# Mutating a minibinder against a Rugosimonospora FMN reductase-like protein

The target is an NADPH-dependent FMN reductase-like domain-containing protein from Rugosimonospora.

Target sequence: MSGIVVLSGDPHPDSRTARLATGIGTSTAQLIGARPPEVIDLAEYGYRLLVPEAEEVSRAIENVRDADLLVIATPTYNGTFSGVLKVFLDCFPSDGLAGRPALSVVVSATPGRAEVAEGHLHALLAEMGATTPGPGLAVAEDQLVQPDVLITGYLDRVRGALGVPAH

Starting binder sequence: SEEEARRIFESLTDEEKEELRKAIREGERALVNRVVEILKKRLGKQPPVRLQFLFKQLVKKELGQ

Structure prediction before any mutation:
Amino acid sequence: MSGIVVLSGDPHPDSRTARLATGIGTSTAQLIGARPPEVIDLAEYGYRLLVPEAEEVSRAIENVRDADLLVIATPTYNGTFSGVLKVFLDCFPSDGLAGRPALSVVVSATPGRAEVAEGHLHALLAEMGATTPGPGLAVAEDQLVQPDVLITGYLDRVRGALGVPAH
Amino acid sequence: SEEEARRIFESLTDEEKEELRKAIREGERALVNRVVEILKKRLGKQPPVRLQFLFKQLVKKELGQ
């Protein structure tokens, strides 16, 4: 059964970026009455991302395309989303995310760099047909010391777009 | 809300119900696509994520096997 899918493009497994995105997905699932999110950590795929016919890559693509809500997260490299994330997303057909609501999550050294890269990721997802139920989350690495505060604040900001009643 | 999802479900035409039954048989992606399409028509905008989810669950319950 589909639900919330968390996708991490951090090249490091079990990264703080992946943990932040998983926290957002878990809290959102609780708010909408969905099952816990499925987490796809692309760091675990290695070179297999270049072989989209590999069973695990094909399955990950289908899980993303079947989702009710995507939480897509990346650190920044060279001012934008990670190459790992781009390689994976390049495996999708044209309009491969058509009609899928997606929340973008970007972590960078500074808030300004995170905002720029979040804009790039937002545009990429829109080009692939995803909808954006609210603004993405762009944060600096030093904000990750209190991830619960970030998650609560972010979800309060996107509450209306998620269709979750106040209080 | 659950009330809004129920209200929309009760407004479905026979044609829309048959399209949803077909989508259930075709798979989860087809179902999500049809759900979003129907909700967009009713609302005139992208459905809120919770409404989309609740309506899909109701459709599966009422029109699934």

All structures and binding effects here are computed, and only experiments could confirm them.

## E28D+R29K

Binder Glu28 hydrogen-bonds to target Ser2, while its helix 3 neighbor Arg29 forms salt bridges with target Glu62 and Asp66. Shortening both is predicted to diminish binding sharply. The mutant cannot be placed reliably on the target. Both charges are conserved, so reach or geometry may matter.

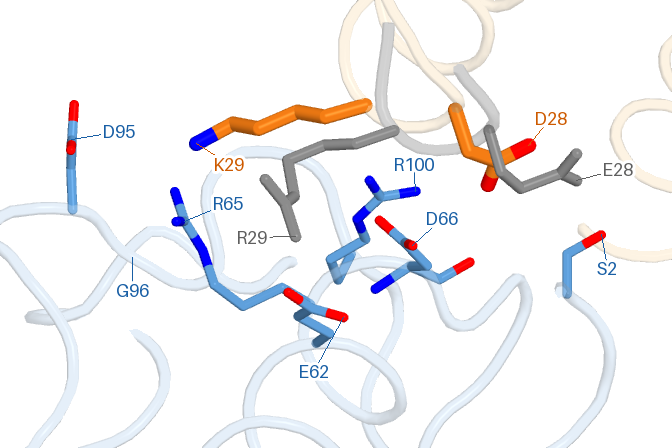
E28D+R29K near target Ser2, Glu62 and Asp66, with old side chains gray, new ones orange and target residues blue. Each close-up shows one of several predicted models, with close polar atoms joined by dashes; the text counts only contacts that most of the models share.

## V32T+F53Y

Binder Val32 rests against target Arg100, and Phe53, in helix 4, against target Gly33 and Ala34. The mutant is predicted to bind far more tightly and becomes the template. Thr32 still meets Arg100, while Tyr53 contacts Ala34 and target Asp68. Added hydroxyls may suit these charged surroundings, though neither mutation can be credited alone.

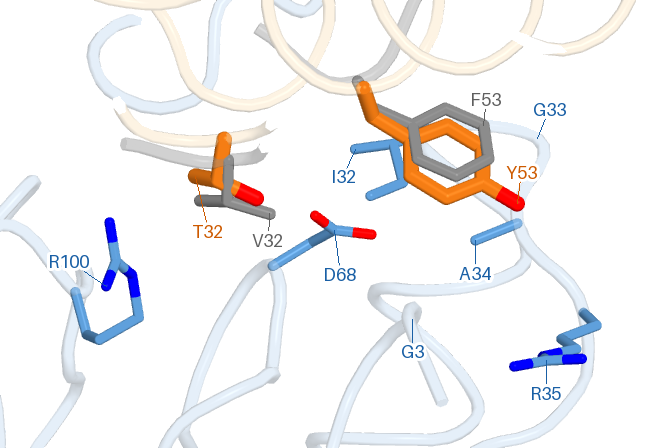
V32T+F53Y with target Ala34, Asp68 and Arg100.

## E28R+V49A

Binder Glu28 lies against target Ser2 and Asp66. Val49, in helix 4, nestles among target Leu69, Pro101, Pro133 and Leu162. These mutations are predicted to diminish binding greatly, and no dependable complex emerges. Alanine probably underfills the hydrophobic pocket, but the charge reversal may also contribute.

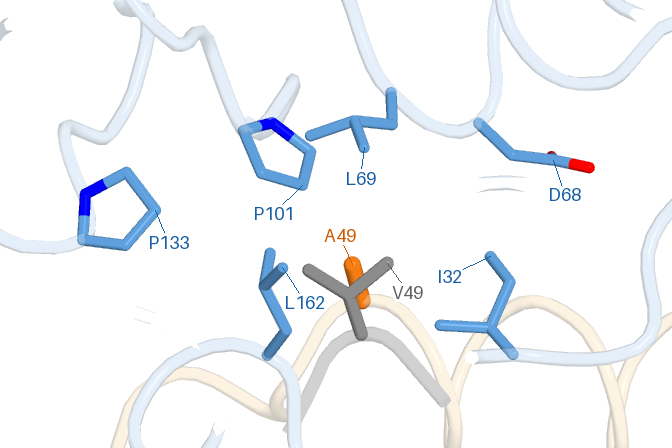
V49A with target Leu69, Pro101, Pro133 and Leu162.

## R50Q

Binder Arg50, in helix 4, touches target Ile32, Gly163 and Val164, and its backbone hydrogen-bonds to that of target Leu162. Glutamine is predicted to boost binding, so it joins the template. The contacts are unchanged and do not explain the gain, although a neutral side chain may suit this uncharged patch.

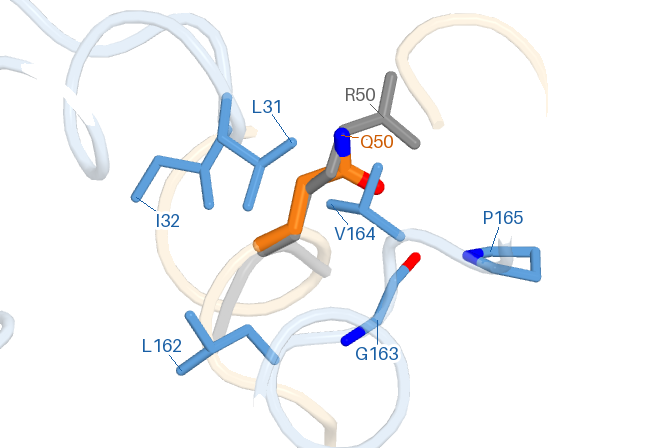
R50Q with target Ile32, Leu162, Gly163 and Val164.

## R29E+V49I

Binder Arg29 pairs with target Glu62 and Asp66, and Val49 occupies the hydrophobic pocket. The mutant is predicted to bind much more weakly. Glu29 pairs with target Arg65 but faces the negative Asp66, while Ile49 loses target Leu69 and Pro133. Repulsion and a poorer pocket fit are both plausible causes.

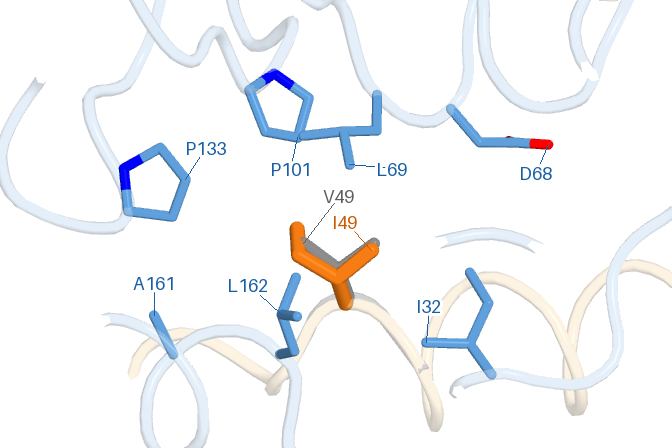
V49I with target Leu69, Pro101, Pro133 and Leu162.

## E28R+K56S

Binder Glu28 hydrogen-bonds to target Ser2 and sits near target Asp68, which forms a salt bridge with Lys56 in binder helix 4. A large drop in binding is predicted. Arg28 touches target Met1 and Asp66 without forming a salt bridge, and Ser56 makes no lasting contact. The lost polar bonds probably outweigh any relief of repulsion between Glu28 and Asp68.

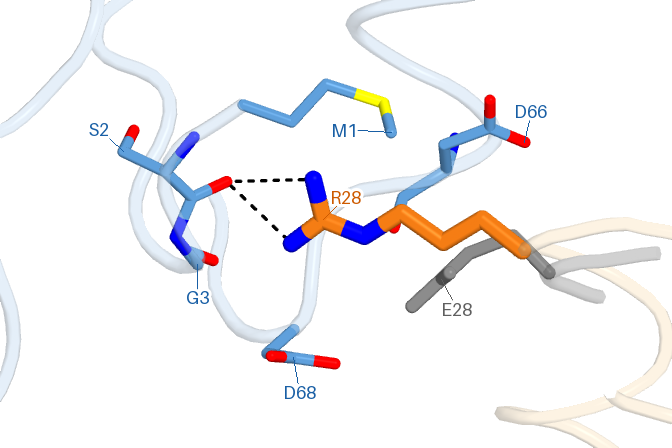
E28R with target Met1, Ser2, Asp66 and Asp68.

## R29Y+Q50S

Binder Arg29 engages target Glu62 and Asp66, while Gln50 lies along target Ile32, Gly163 and Val164. This pair is predicted to diminish binding strongly. Tyr29 hydrogen-bonds to target Arg65 and Arg100. Ser50 gains hydrogen bonds to the target backbone but covers less surface. These new bonds apparently cannot replace the lost salt bridges and packing.

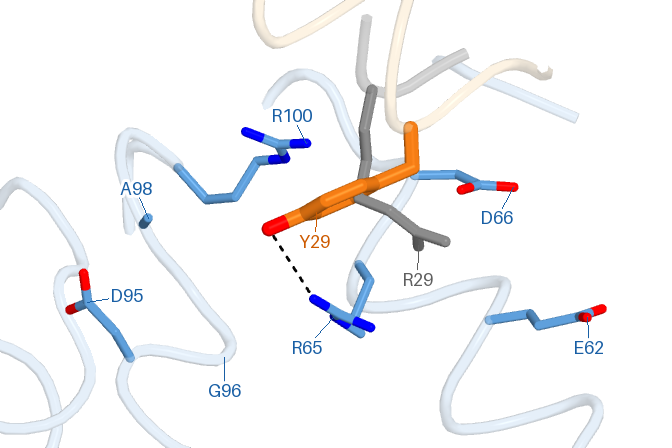
R29Y with target Glu62, Arg65, Asp66 and Arg100.

## R29K+P48E

Binder Arg29 bridges target Glu62 and Asp66, and Pro48, in the loop before helix 4, touches target Gly163. The mutant is predicted to bind far more weakly. Glu48 keeps its contact, but Lys29 loses the salt bridges and remains near the positive target Arg65. Arginine's broad guanidinium group may be needed to span the acids, though removing proline could also loosen the loop.

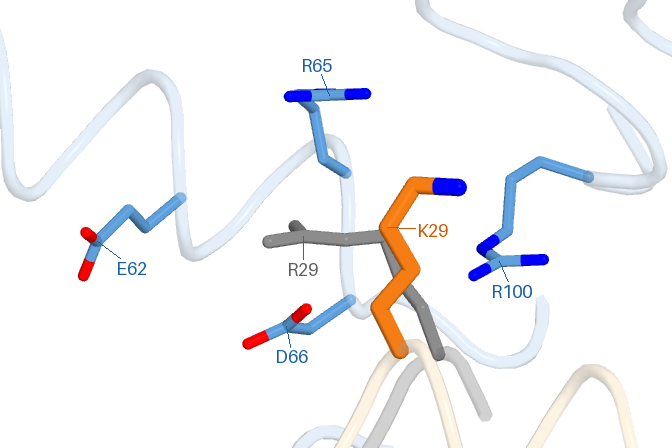
R29K with target Glu62, Arg65 and Asp66.

## L54V+K60M

In binder helix 4, Leu54 only grazes target Ile32 and Gly33, and Lys60 brushes target Ser2. The mutations are predicted to diminish binding. Neither new residue holds a contact, although binder Lys56 gains a hydrogen bond to Ser2. These small shifts do not readily explain the loss.

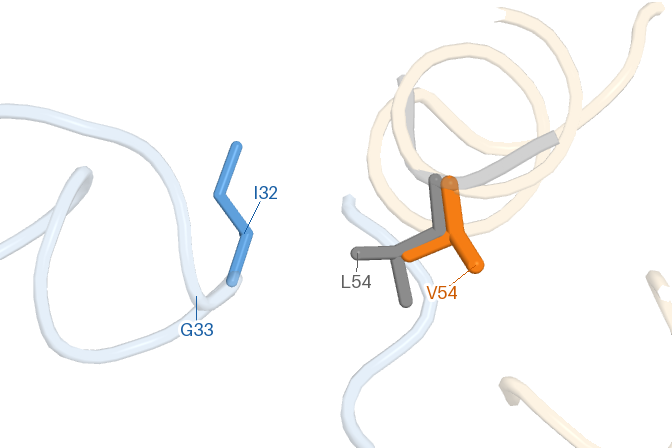
L54V with target Ile32 and Gly33.

## Q50F+L54N

Binder Gln50 contacts target Ile32, Gly163 and Val164, with Leu54 at the fringe near Ile32. The mutant is predicted to bind more weakly. Phe50 extends to target Pro165, and Asn54 just reaches Ile32. The contacts give no clear cause, but asparagine's low helix propensity could offset the added packing.

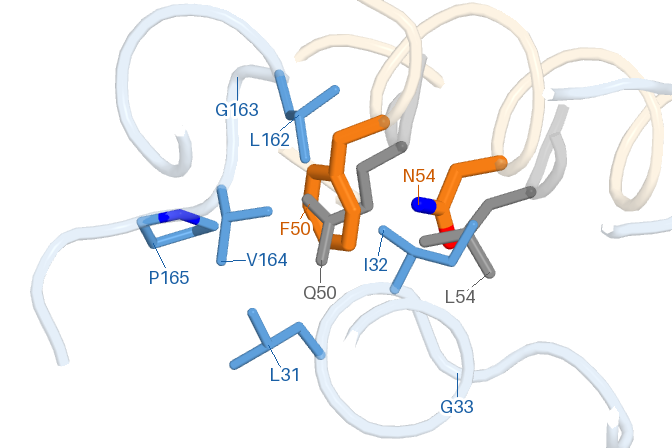
Q50F+L54N with target Ile32, Gly163, Val164 and Pro165.

## T32F+Q57E

Binder Thr32 now only skims target Asp68 and Arg100, and Gln57, in helix 4, skims target Ser2 and Asp68. The pair is predicted to boost binding, and both mutations enter the template. Phe32 spreads over target Gly99, Arg100 and Pro101, while Glu57 forms a salt bridge with target Arg35 despite the nearby Asp68. Either new interaction could account for the gain.

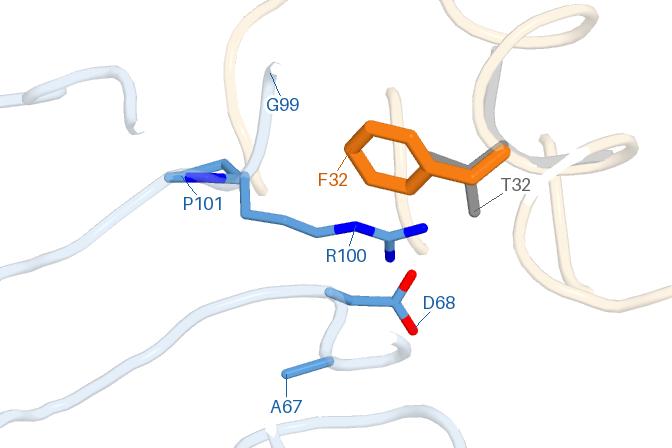
T32F with target Gly99, Arg100 and Pro101.

## F32N

Binder Phe32 covers the target loop from Gly99 to Pro101. With asparagine, the binder is predicted to bind more weakly. Asn32 touches Arg100 and hydrogen-bonds to the backbone of target Asp66, but gives up Gly99 and Pro101. Binder Val49 also loses its backbone bond to target Leu162. A broad nonpolar face seems worth more here than a hydrogen bond.

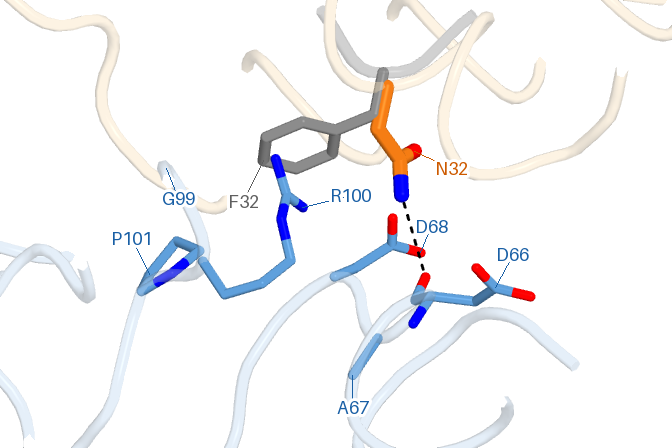
F32N with target Asp66, Gly99, Arg100 and Pro101.

## R29F+Q52R

Binder Arg29 pairs with target Glu62 and Asp66, whereas Gln52, in helix 4, has only glancing contact with target Asp68 and Pro101. The mutations are predicted to diminish binding severely, leaving the mutant's placement uncertain. Phenylalanine cannot form salt bridges, a likely cause, though Arg52 may share responsibility.

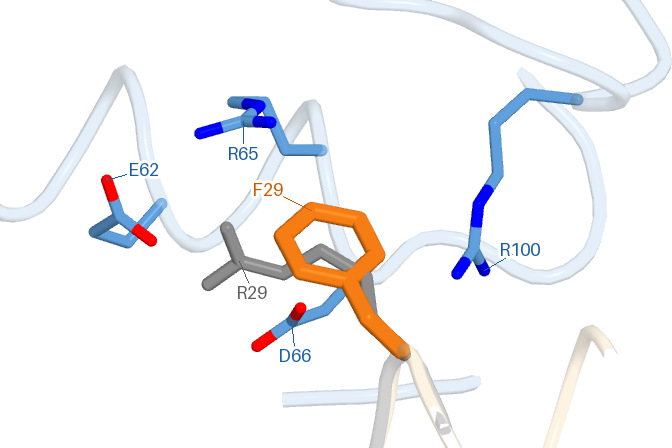
R29F, with the mutant overlaid on the template's pose, beside target Glu62, Arg65 and Asp66.

## P48G+Q50R

Binder Pro48 rests on target Gly163, and Gln50 on target Ile32 and Val164. Weaker binding is predicted. Arg50 keeps glutamine's contacts, while Gly48 scarcely reaches the target. The result fits the earlier preference for glutamine over arginine, and glycine may also make the loop too flexible.

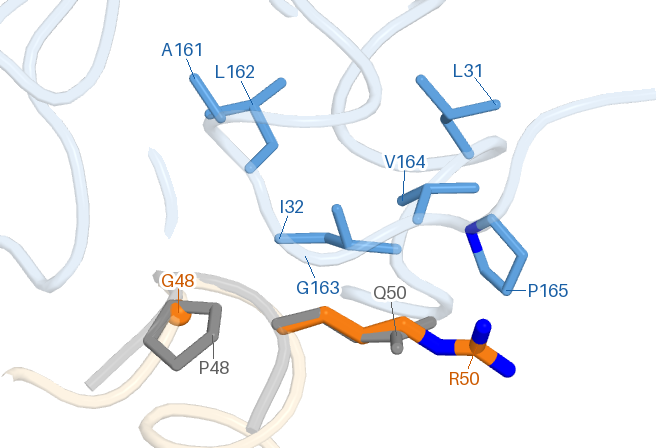
P48G+Q50R with target Ile32, Gly163 and Val164.

## F32M

The ring of binder Phe32 lies across target Gly99, Arg100 and Pro101. Methionine is predicted to diminish binding. Met32 touches only target Asp68 and Arg100. Binder Asn33 gains a hydrogen bond to Arg100, but Val49 again loses its backbone bond to target Leu162. Hydrophobicity alone seems insufficient, suggesting that the flat ring's shape matters.

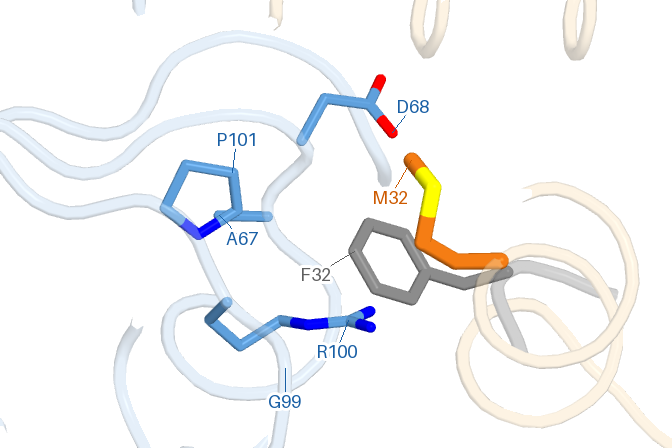
F32M with target Asp68, Gly99, Arg100 and Pro101.

## Q50I+Y53F

Binder Gln50 touches target Ile32 and Val164. Tyr53 lies against target Ala34 and Asp68 and, in this template, hydrogen-bonds to the backbone of target Arg35. The mutant is predicted to bind much more weakly. Ile50 trades Val164 for target Gly163. Phe53 keeps the packing without the hydrogen bond, binder Glu57 loses Arg35, and binder Val49 loses target Leu69. The hydroxyl may anchor this region, although Ile50 could also disturb it.

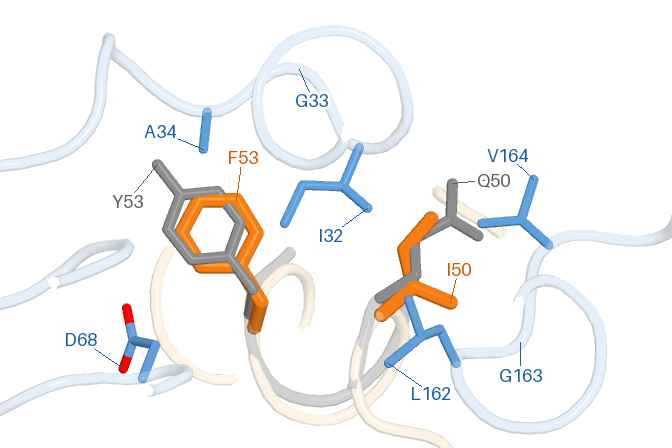
Q50I+Y53F with target Ile32, Ala34, Asp68 and Val164.

## Y53D

Binder Tyr53 sets its ring against target Ala34 and Asp68 and its hydroxyl against the target Arg35 backbone. Aspartate is predicted to diminish binding greatly, and no trustworthy binding mode is found. Losing the ring and its reach is a likely cause, perhaps worsened by repulsion from Asp68.

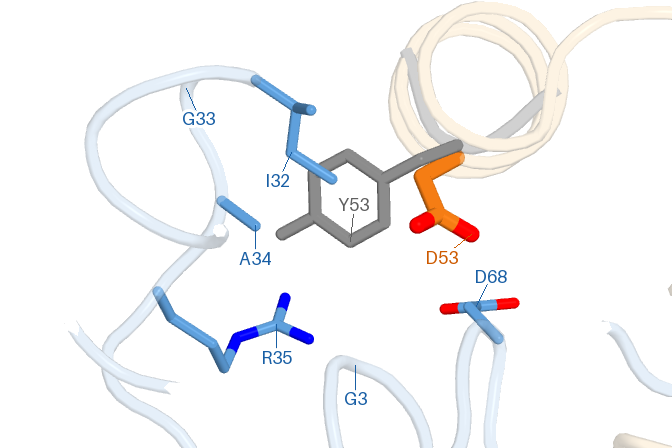
Y53D, with the mutant overlaid on the template's pose, beside target Ala34, Arg35 and Asp68.

## Q50T+E57R

Binder Gln50 contacts target Ile32 and Val164, and Glu57 pairs with target Arg35. The mutant is predicted to bind more weakly. Thr50 adds a hydrogen bond to the target Leu162 backbone, but binder Val49 loses its own. Arg57 bonds to the backbone of target Gly33 in place of the salt bridge, probably a poor exchange.

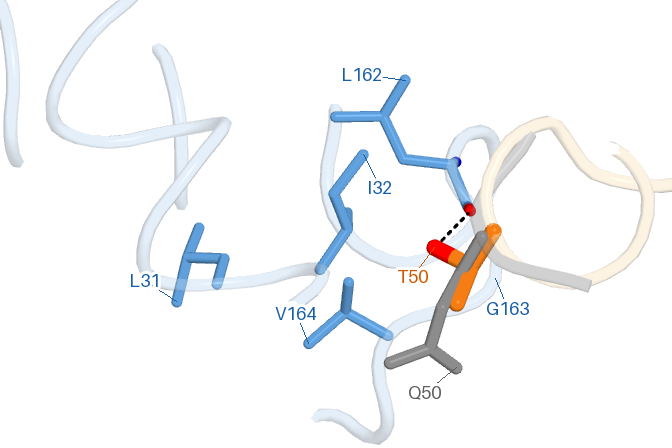
Q50T with target Ile32, Leu162, Gly163 and Val164.

## Y53N

Binder Tyr53 spans target Ala34, Asp68 and the Arg35 backbone. With asparagine, the binder is predicted to bind far more weakly and cannot be positioned with confidence. This neutral residue fares as poorly as aspartate, so the missing ring and reach likely matter more than charge.

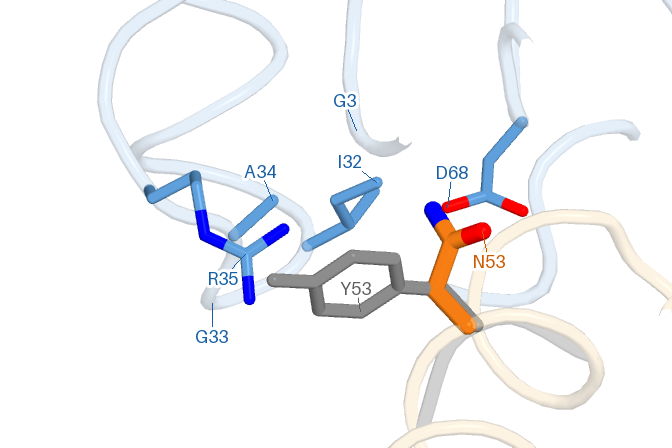
Y53N, with the mutant overlaid on the template's pose, beside target Ala34, Arg35 and Asp68.

## The final design and what the target favors

The best design is the last template, V32F+R50Q+F53Y+Q57E relative to the start. It is predicted to bind far more tightly than the starting binder, with a confidently modelled interface.

Final binder sequence: SEEEARRIFESLTDEEKEELRKAIREGERALFNRVVEILKKRLGKQPPVQLQYLFKELVKKELGQ

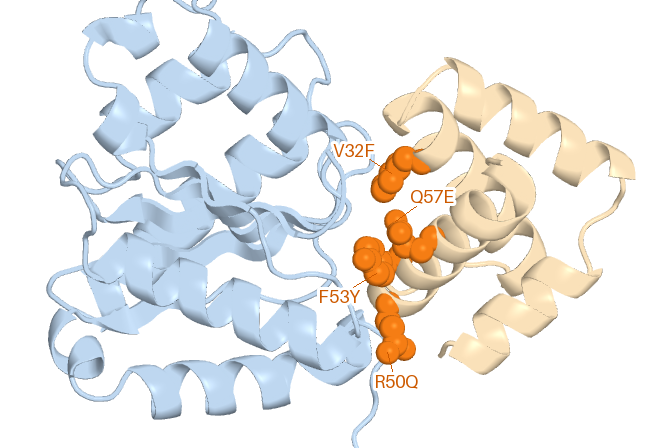
The final complex, with the target pale blue, the binder pale orange and side chains that differ from the start as orange spheres.

The predictions favor aromatic residues at binder positions 32 and 53: phenylalanine across target Gly99 to Pro101, and tyrosine against target Ala34 and Asp68, with its hydroxyl reaching the target Arg35 backbone. At binder position 50, they prefer glutamine to arginine. Each of these preferences has support from a single mutation.

The remaining evidence comes from paired mutations and is less certain. It favors binder Val49 in the pocket of target Leu69, Pro101, Pro133 and Leu162, preceded by Pro48. It also favors matched charges: binder Arg29 with target Glu62 and Asp66, binder Lys56 with target Asp68, and binder Glu57 with target Arg35. Binder Glu28 appears best left beside target Ser2.

The predictions argue against small polar residues at the aromatic positions, resizing Val49, and replacing Arg29, even with lysine. They also discourage giving up a salt bridge or close packing merely to gain a hydrogen bond.